Tuning a nanobody against the crp-type helix-turn-helix domain of SdrP

The target, from the Thermus thermophilus transcriptional regulator SdrP: QRLKNRMAAALLELSETPLAHEEEGKVVLKATHDELAAAVGSVRETVTKVIGELAREGYIRSGYGKIQLLDLK

The starting nanobody: EVQLLESGGGEVQPGGSLRLSCAASGFTLDRHAMSWYRQAPGKQREWVSVITRSGFTLYAESVKGRFTISRDNAKNTLYLQMSSLRAEDTAVYYCAKERSLSRGSKAYWGQGTLVTVKP

Backbone model:
């Protein structure tokens, strides 16, 4: 899915910003779904769905205002 | 060698404007996330704004609507346009080449430029 690929790229790019920090050796991103929507040119509802897809596929762990990057390429 | 040189600081009245510049050398500016930070006397350094590689911009809540980060890739220069300045904006402002947590690259900092907003 093209939006899913754009979201993965945006998450990696945002990991280079102060929104990202390390928790227990993992990169954790504090970003809202509205900020992510702006980054990929989409709307909040669609971003929430795509984030859920990435989490189910094991690329990230999502919860409570955080996105932990696991195996994102 | 990575170098970042800030300029444009000075004294300004409340409500005034300044534009800060950061000349970068030793790397291509638009291939990295670039930030402004500031440090007020007796305070910890705080993040102000970032522009990502693709050009997306983010701001600390305290400066949203008053500050604008931008870059000129032909001049390899980062800017911070500051408006509606307040006394609490007084600080040394630093340009930074952000680290990449996913790739492990190191952050680099400039020496800073002083902005003083008079009482």
């Amino acid at each position: 899915q093209r939006l899913k690929n754009r979201m993965a790229a945006a998450l990696l790019e945002l990991s280079e910003t102060p929104l990202a920090h390390e928790e227990e050796g993992k990169v954790v991103l504090k970003a809202t779904h509205d900020e992510l929507a702006a980054a990929v040119g989409s709307v909040r509802e669609t971003v929430t769905k795509v984030i859920g897809e990435l989490a189910r596929e094991g690329y990230i762990r999502s919860g409570y205002g955080k996105i932990q990057l696991l195996d994102l390429k | 060698e990575v170098q970042l040189l800030e300029s444009g600081g000075g004294e300004v009245q409340p409500g005034g404007s300044l534009r800060l510049s950061c000349a970068a050398s030793g790397f291509t500016l638009d291939r990295h996330a670039m930030s402004w930070y500031r440090q007020a006397p007796g305070k910890q350094r705080e993040w102000v704004s970032v522009i990502t590689r693709s050009g997306f911009t983010l701001y600390a809540e305290s400066v949203k609507g008053r500050f604008t980060i931008s870059r000129d890739n032909a001049k390899n220069t980062l800017y911070l346009q500051m408006s509606s300045l307040r006394a609490e904006d007084t600080a040394v402002y630093y340009c930074a080449k952000e680290r990449s947590l996913s790739r492990g690259s190191k952050a680099y900092w400039g020496q800073g430029t002083l902005v003083t907003v008079k009482p």

The site includes the target's helical Glu13, Leu14 and Glu16, a loop from Thr17 to Leu19, and another helical stretch bearing Glu35 and Ala39. Numbering is sequential along each chain, not by an antibody scheme.

All structures and outcomes come from comparing computed models, not from measurement. Each round alters the parent sequence, the best design so far.

1. Binder Glu98, in CDR3, rests against target Pro18. Does E98W make a better or a worse binder? A slightly worse one, by prediction. Tryptophan reaches target Thr17 too, but binder Trp47 and Val50 lose Pro18, and binder Arg53 loses its salt bridge to target Glu16. The bulky ring may displace its neighbours.

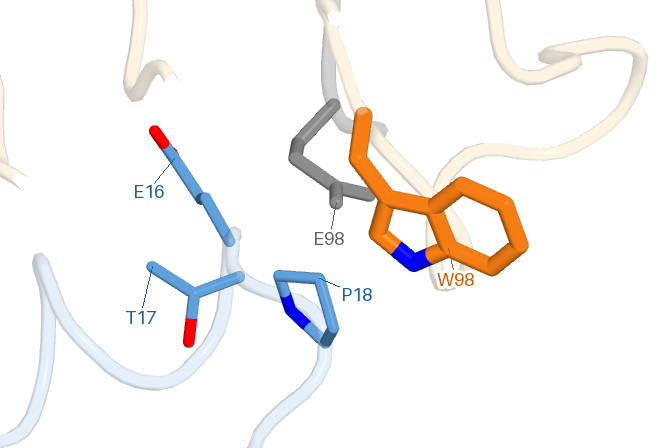
E98W near target Glu16, Thr17 and Pro18, with the old side chain gray, the new orange and the target blue. Dashes in these pictures mark polar contacts in a single prediction; the text counts only contacts that most of the models share.

2. Binder Ala33, in CDR1, grazes target Glu16. Does A33D compromise recognition? Yes, predicted recognition suffers. No reliable pose emerges, though repulsion between the new carboxylate and Glu16 is a plausible cause.

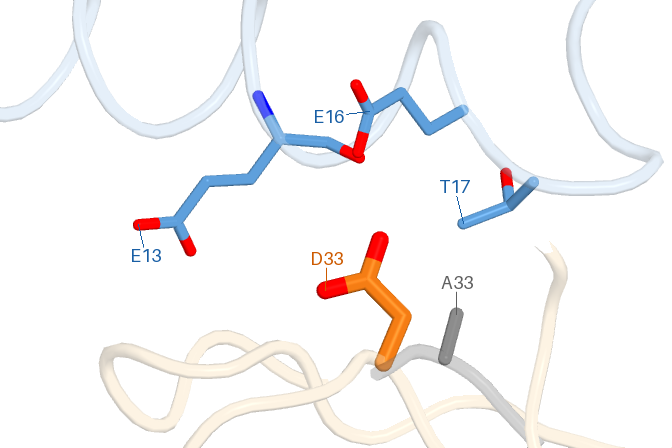
A33D near target Glu13, Glu16 and Thr17.

3. In CDR2, binder Arg53 makes a backbone hydrogen bond to target Glu13 and a salt bridge to Glu16. In CDR3, Ser100 skims Glu16 and Ser102 has no lasting contact. Any benefit from R53P, S100P and S102A together? Yes, a slight predicted benefit, and all are kept. Pro53 lies against Glu13, while binder Phe56 gains target Ala9, Glu13 and Val40. The prolines may stiffen their loops, but no single substitution can be credited.

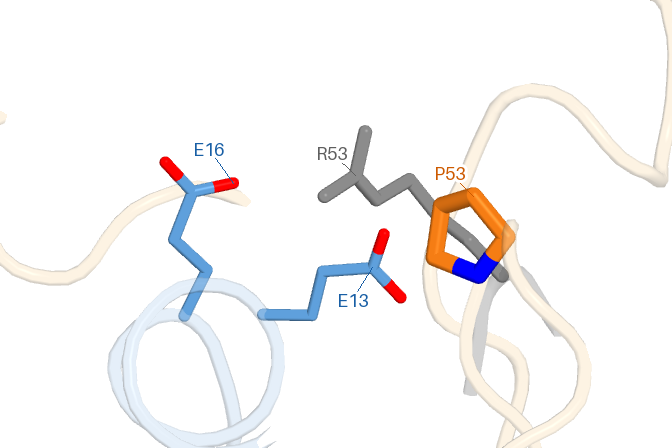
R53P near target Glu13 and Glu16.

4. In CDR2, binder Ser54 hydrogen-bonds to target Glu13 through backbone and side chain, and binder Leu58 touches target Leu14 and Leu19. Do S54G and L58I leave the target more firmly bound? Yes, more firmly in the model, and both carry forward. Glycine keeps the backbone bond, while isoleucine keeps both leucines and adds target Glu35. Either could be improving the fit.

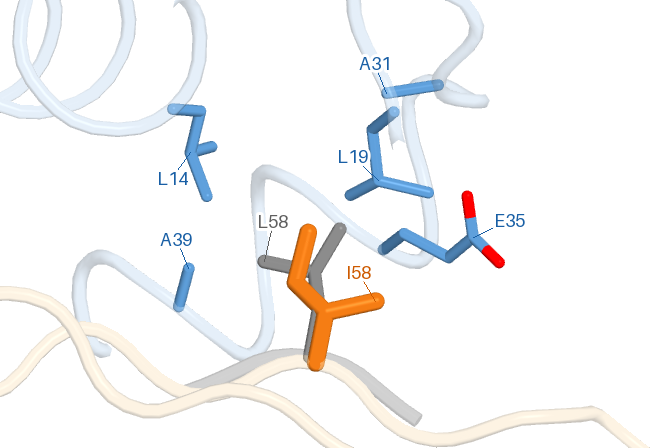
L58I near target Leu14, Leu19 and Glu35.

5. Binder Pro100 only brushes target Glu16. Is the binder better or worse with P100N? Predicted to be worse. Asparagine hardly touches Glu16 either, and although binder Leu101 gains a backbone bond there, binder Thr52 loses target Leu14. Proline's rigidity may have been surrendered for too little.

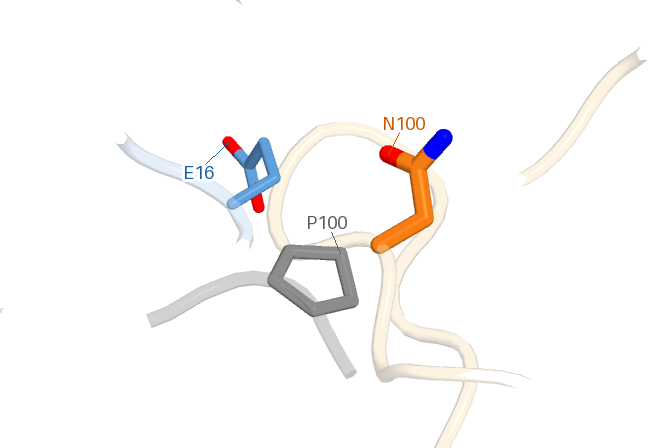
P100N near target Glu16.

6. Binder Gly54 bonds to target Glu13, binder Phe56 in CDR2 covers target Ala9, Ala10, Glu13, Ala39 and Val40, and binder Pro100 grazes target Glu16. Do G54Q, F56I and P100K compromise recognition? Yes, the prediction is poorer. Glutamine keeps the backbone bond and lysine pairs with Glu16, but isoleucine reaches only Ala10 and Ala39, and binder Thr52 and Ile58 lose target Leu14. Thinner packing may be responsible, though the substitutions cannot be separated.

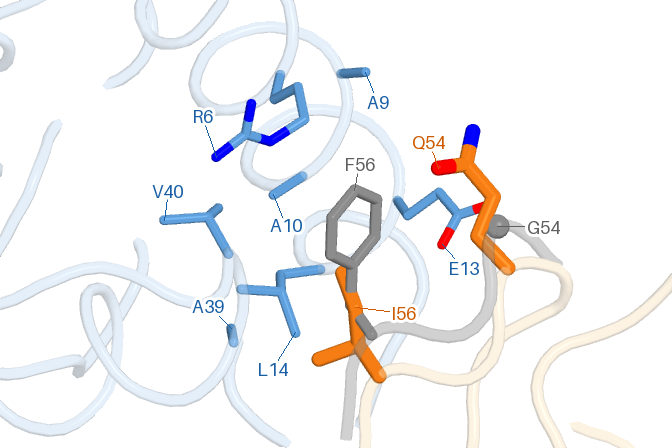
F56I and G54Q near target Ala9, Ala10, Glu13, Ala39 and Val40.

7. Binder Gly54 holds target Glu13 by its backbone alone. Any benefit from G54L? No predicted benefit, and no harm. Leucine keeps that bond and leans on Glu13, perhaps offsetting losses such as the salt bridge from binder Lys64 to target Glu35. The parent sequence stays.

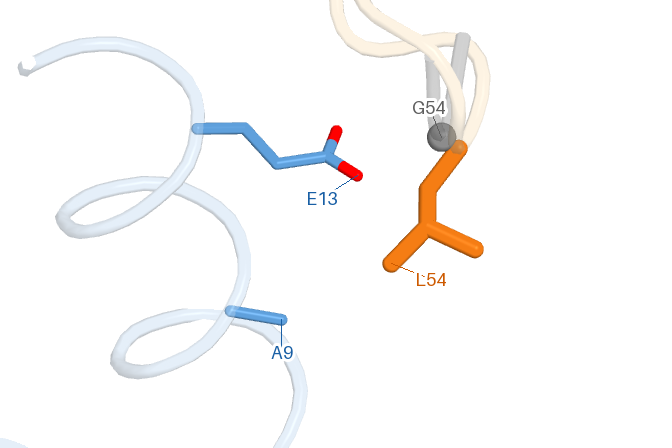
G54L near target Ala9 and Glu13.

8. Binder Pro53 sits against target Glu13. Is the target held more firmly after P53K? No, less firmly, as modelled. Lysine trades that contact for a salt bridge to target Glu16, and binder Thr52 loses target Leu14. The charge pair may not make up for proline's shaping of CDR2.

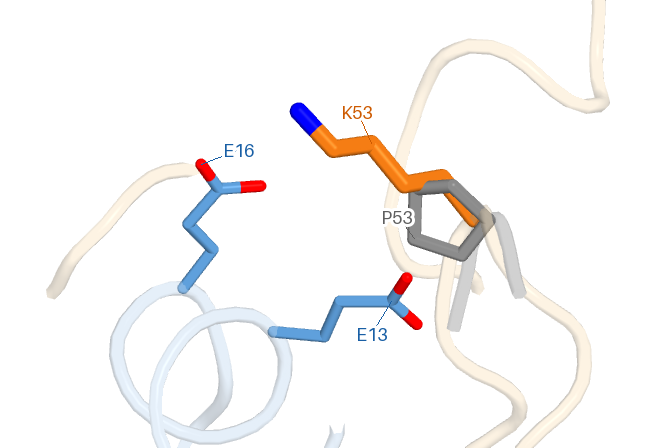
P53K near target Glu13 and Glu16.

9. Binder Pro100 lies at the fringe of target Glu16. Does P100R give a better or a worse binder? Neither; the prediction is comparable, and proline stays. Arginine presses against Glu16 and forms a salt bridge, while binder Lys64 loses its bridge to target Glu35. Gain and loss may cancel.

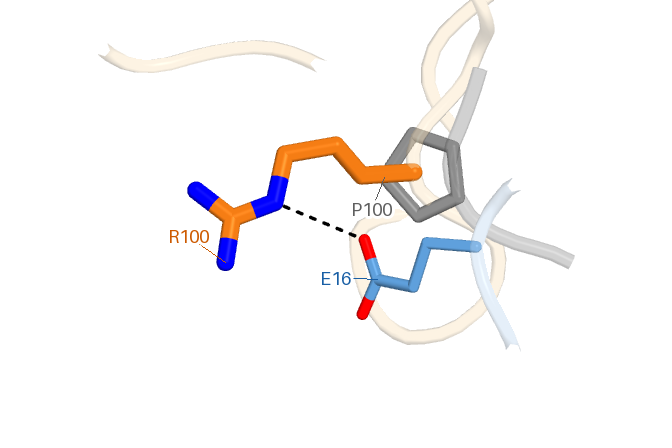
P100R near target Glu16.

10. In CDR2, binder Thr52 hydrogen-bonds to target Glu13 and touches Leu14, binder Pro53 also meets Glu13, and binder Thr57 skims target Ala39. Do T52Q, P53K and T57V compromise recognition? Yes, severely, by prediction. No dependable pose remains to explain why. Longer glutamine might disrupt threonine's close fit, but P53K is already unfavorable alone.

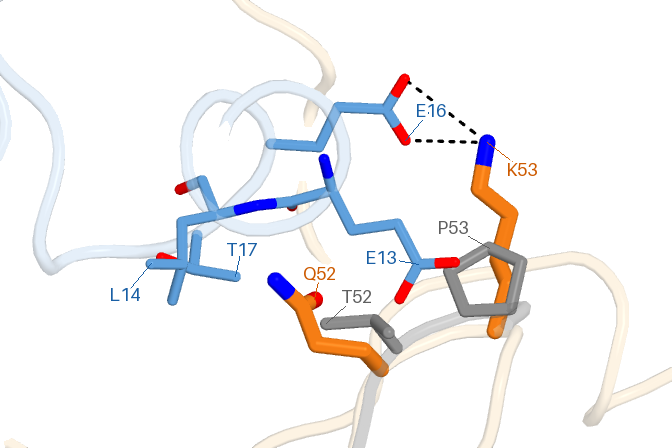
T52Q and P53K near target Glu13, Leu14, Glu16 and Thr17.

11. In CDR1, binder Leu29 makes no consistent contact, and Ala33 brushes target Glu16 and Thr17. Any benefit from L29V with A33P? Neither benefit nor harm is predicted, and the pair is dropped. Proline settles more closely on both target residues, suggesting room for a small nonpolar side chain.

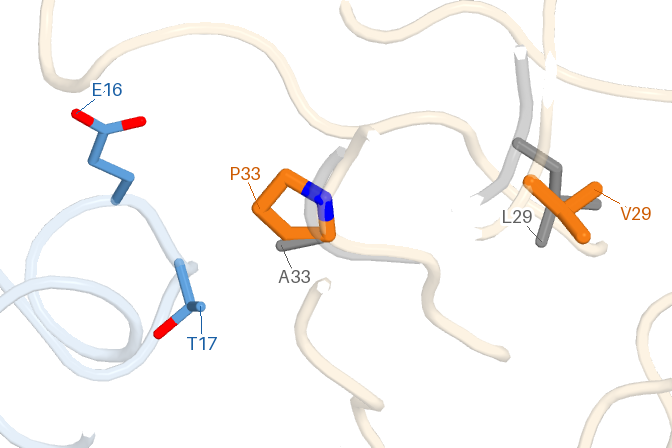
A33P and L29V, with target Glu16 and Thr17.

12. Binder Glu98 still contacts target Pro18. Does E98D leave the target more firmly bound? Yes, the modelled hold is firmer, and it joins the parent sequence. Aspartate scarcely reaches Pro18, but binder Arg99 now lies along target Glu16 and Thr17 and hydrogen-bonds to the backbone of target Ala20. The shorter side chain may let CDR3 settle closer, consistent with tryptophan's slight cost.

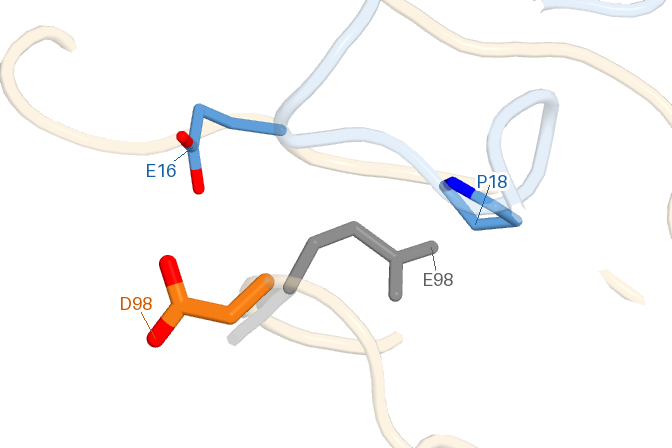
E98D near target Glu16 and Pro18.

13. Binder Gly54 offers target Glu13 only a backbone bond. Does G54R make the binder better or worse? Worse, as computed. Arginine adds a salt bridge to Glu13 and touches target Ala9, while binder Arg99 shifts a hydrogen bond from target Ala20 to Ser15. These contacts do not explain the decline.

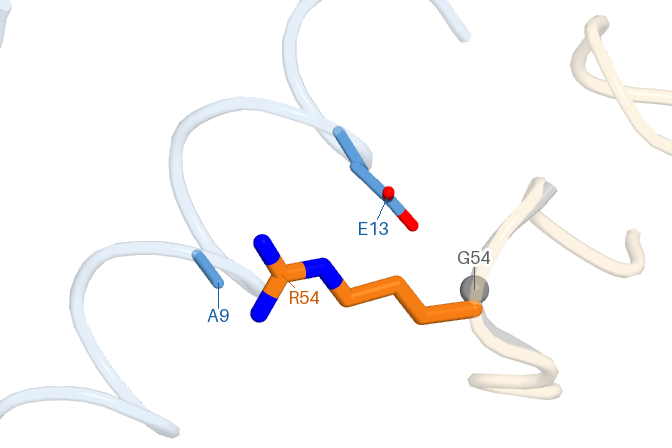
G54R near target Ala9 and Glu13.

14. Binder Gly54, beside target Glu13, is serine in the starting sequence. Does reverting with G54S compromise recognition? Yes, in the prediction. The side-chain bond to Glu13 returns, but binder Phe56 loses target Ala9. Since leucine is tolerated here, size seems an unlikely cause; polar side chains may not repay the cost of shedding water.

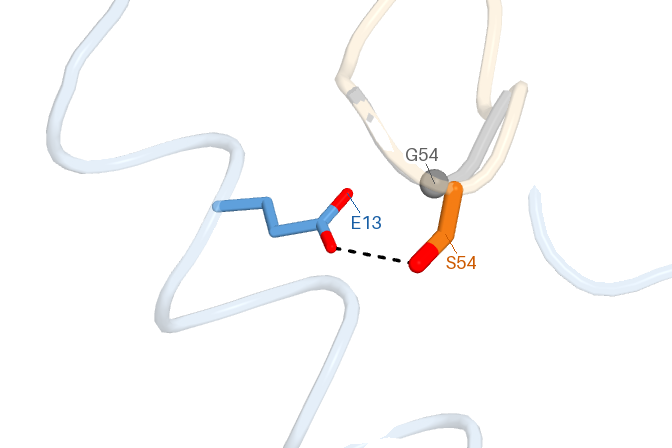
G54S near target Glu13.

15. Binder Thr57 grazes target Ala39, and binder Ile58 nestles among target Leu14, Leu19 and Glu35. Any benefit from T57Y with I58H? None; they are a large predicted liability. Tyrosine hydrogen-bonds to the backbone of target Ala38 and histidine to Glu35, but position 58 loses Leu14 and binder Phe56 loses Ala39. The polar bonds seem a poor exchange for nonpolar packing.

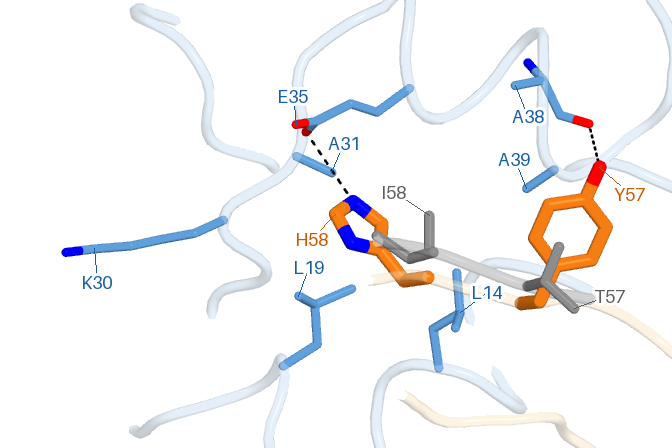
I58H and T57Y near target Leu14, Leu19, Glu35, Ala38 and Ala39.

16. Binder Arg99, in CDR3, contacts target Glu16 and Thr17 and bonds to the backbone of target Thr17 and Ala20. Is the target bound more firmly with R99G? Yes, firmer binding is predicted, and glycine is kept. Its backbone hydrogen-bonds to that of Glu16, and binder Leu101 reaches the target's strand residues Ala20, His21 and Val27. Glycine's flexibility probably allows this new loop path.

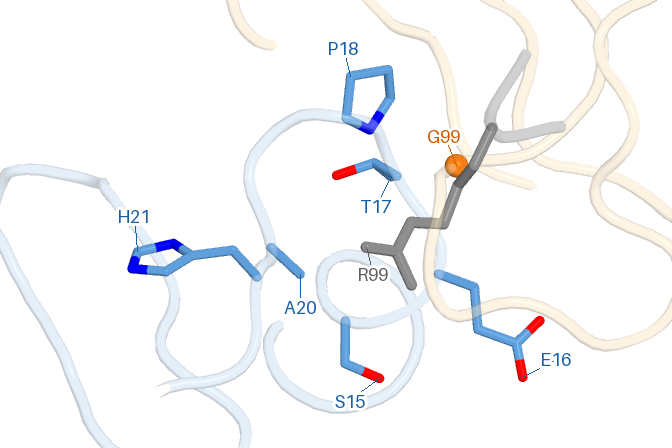
R99G near target Glu16, Thr17, Ala20 and His21.

17. Binder Pro53 and Gly54 engage target Glu13, while binder Ile58 touches target Leu14, Leu19 and Glu35. Do P53Y, G54R and I58R make a better or a worse binder? A far worse one, by prediction. The arginines form salt bridges to Glu13 and Glu35, but binder positions 52 and 58 lose Leu14, and binder Phe56 leaves target Ala10 and Glu13. Disturbed packing may outweigh the charge pairs.

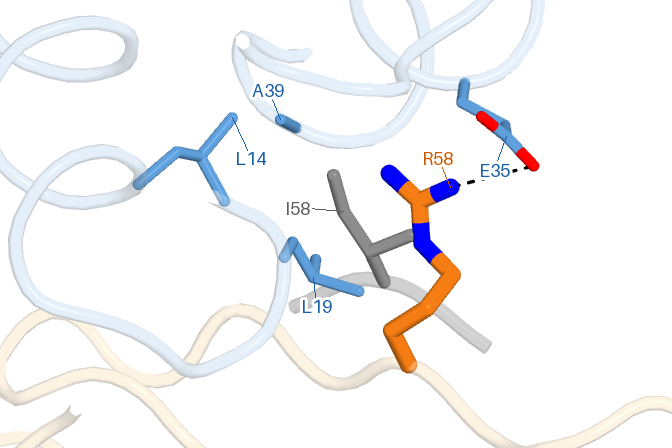
I58R near target Leu14, Leu19, Glu35 and Ala39.

18. Binder Pro100 now lightly touches target Thr17, Pro18 and Ala20. Does P100S compromise recognition? Yes, modelled recognition weakens. Serine hydrogen-bonds to target Glu16, but binder Gly99 loses its backbone bond there and binder Leu101 loses target Val27. Proline likely helps position its neighbours.

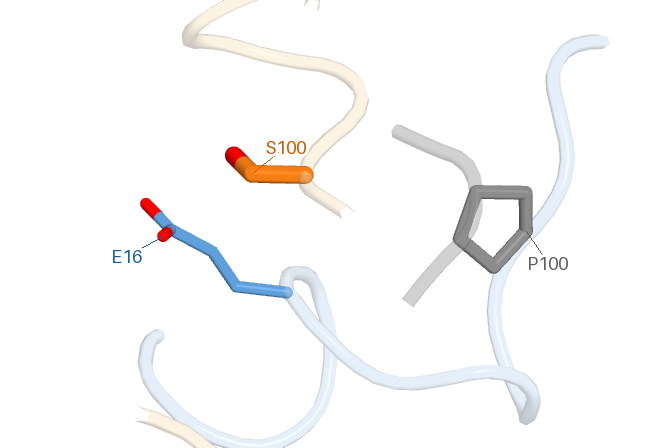
P100S near target Glu16, with the old binder laid onto the new pose.

19. Binder Phe56 spans target Ala9, Ala10, Glu13, Ala39 and Val40. Any benefit from F56I alone? No benefit and no harm are predicted, so phenylalanine stays. Isoleucine keeps only Ala10 and Ala39, suggesting that covering these may be enough.

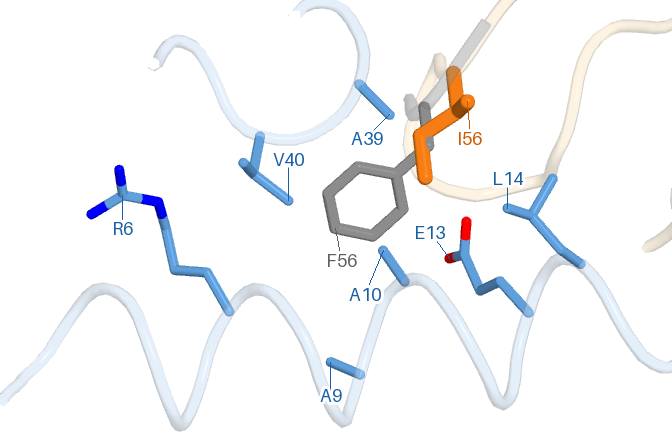
F56I near target Ala9, Ala10, Glu13, Ala39 and Val40.

The best design comes from round 16 and carries R53P, S54G, L58I, E98D, R99G, S100P and S102A. It is predicted to bind far better than the start, with a confidently modelled interface.

Its sequence: EVQLLESGGGEVQPGGSLRLSCAASGFTLDRHAMSWYRQAPGKQREWVSVITPGGFTIYAESVKGRFTISRDNAKNTLYLQMSSLRAEDTAVYYCAKDGPLARGSKAYWGQGTLVTVKP

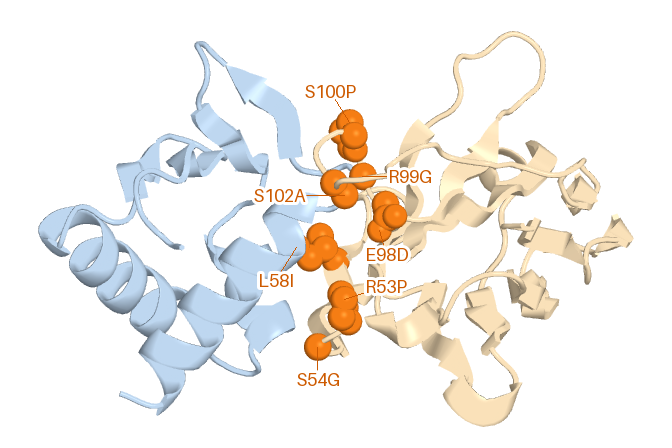
The final complex, with the target pale blue, the binder pale orange and the substituted side chains as orange spheres.

The predictions favor a compact CDR2 around target Glu13 and Leu14: binder Thr52 for hydrogen bonding and packing, proline at 53, and glycine at 54, where leucine is also tolerated. Binder position 56 suits a hydrophobic side chain over target Ala10 and Ala39, and 58 an aliphatic one against target Leu14 and Leu19. In the binder's framework, Tyr37 and Trp47 meet target Pro18.

In CDR3, they favor residues that appear to shape the loop: short Asp98, flexible Gly99 and rigid Pro100, with Leu101 reaching the target's strands.

They disfavor aspartate at binder position 33, lysine at 53, serine or arginine at 54, small polar residues at 100, and combinations that make 58 polar. Although the site is rich in glutamates, no round that introduces a positive side chain improves predicted binding.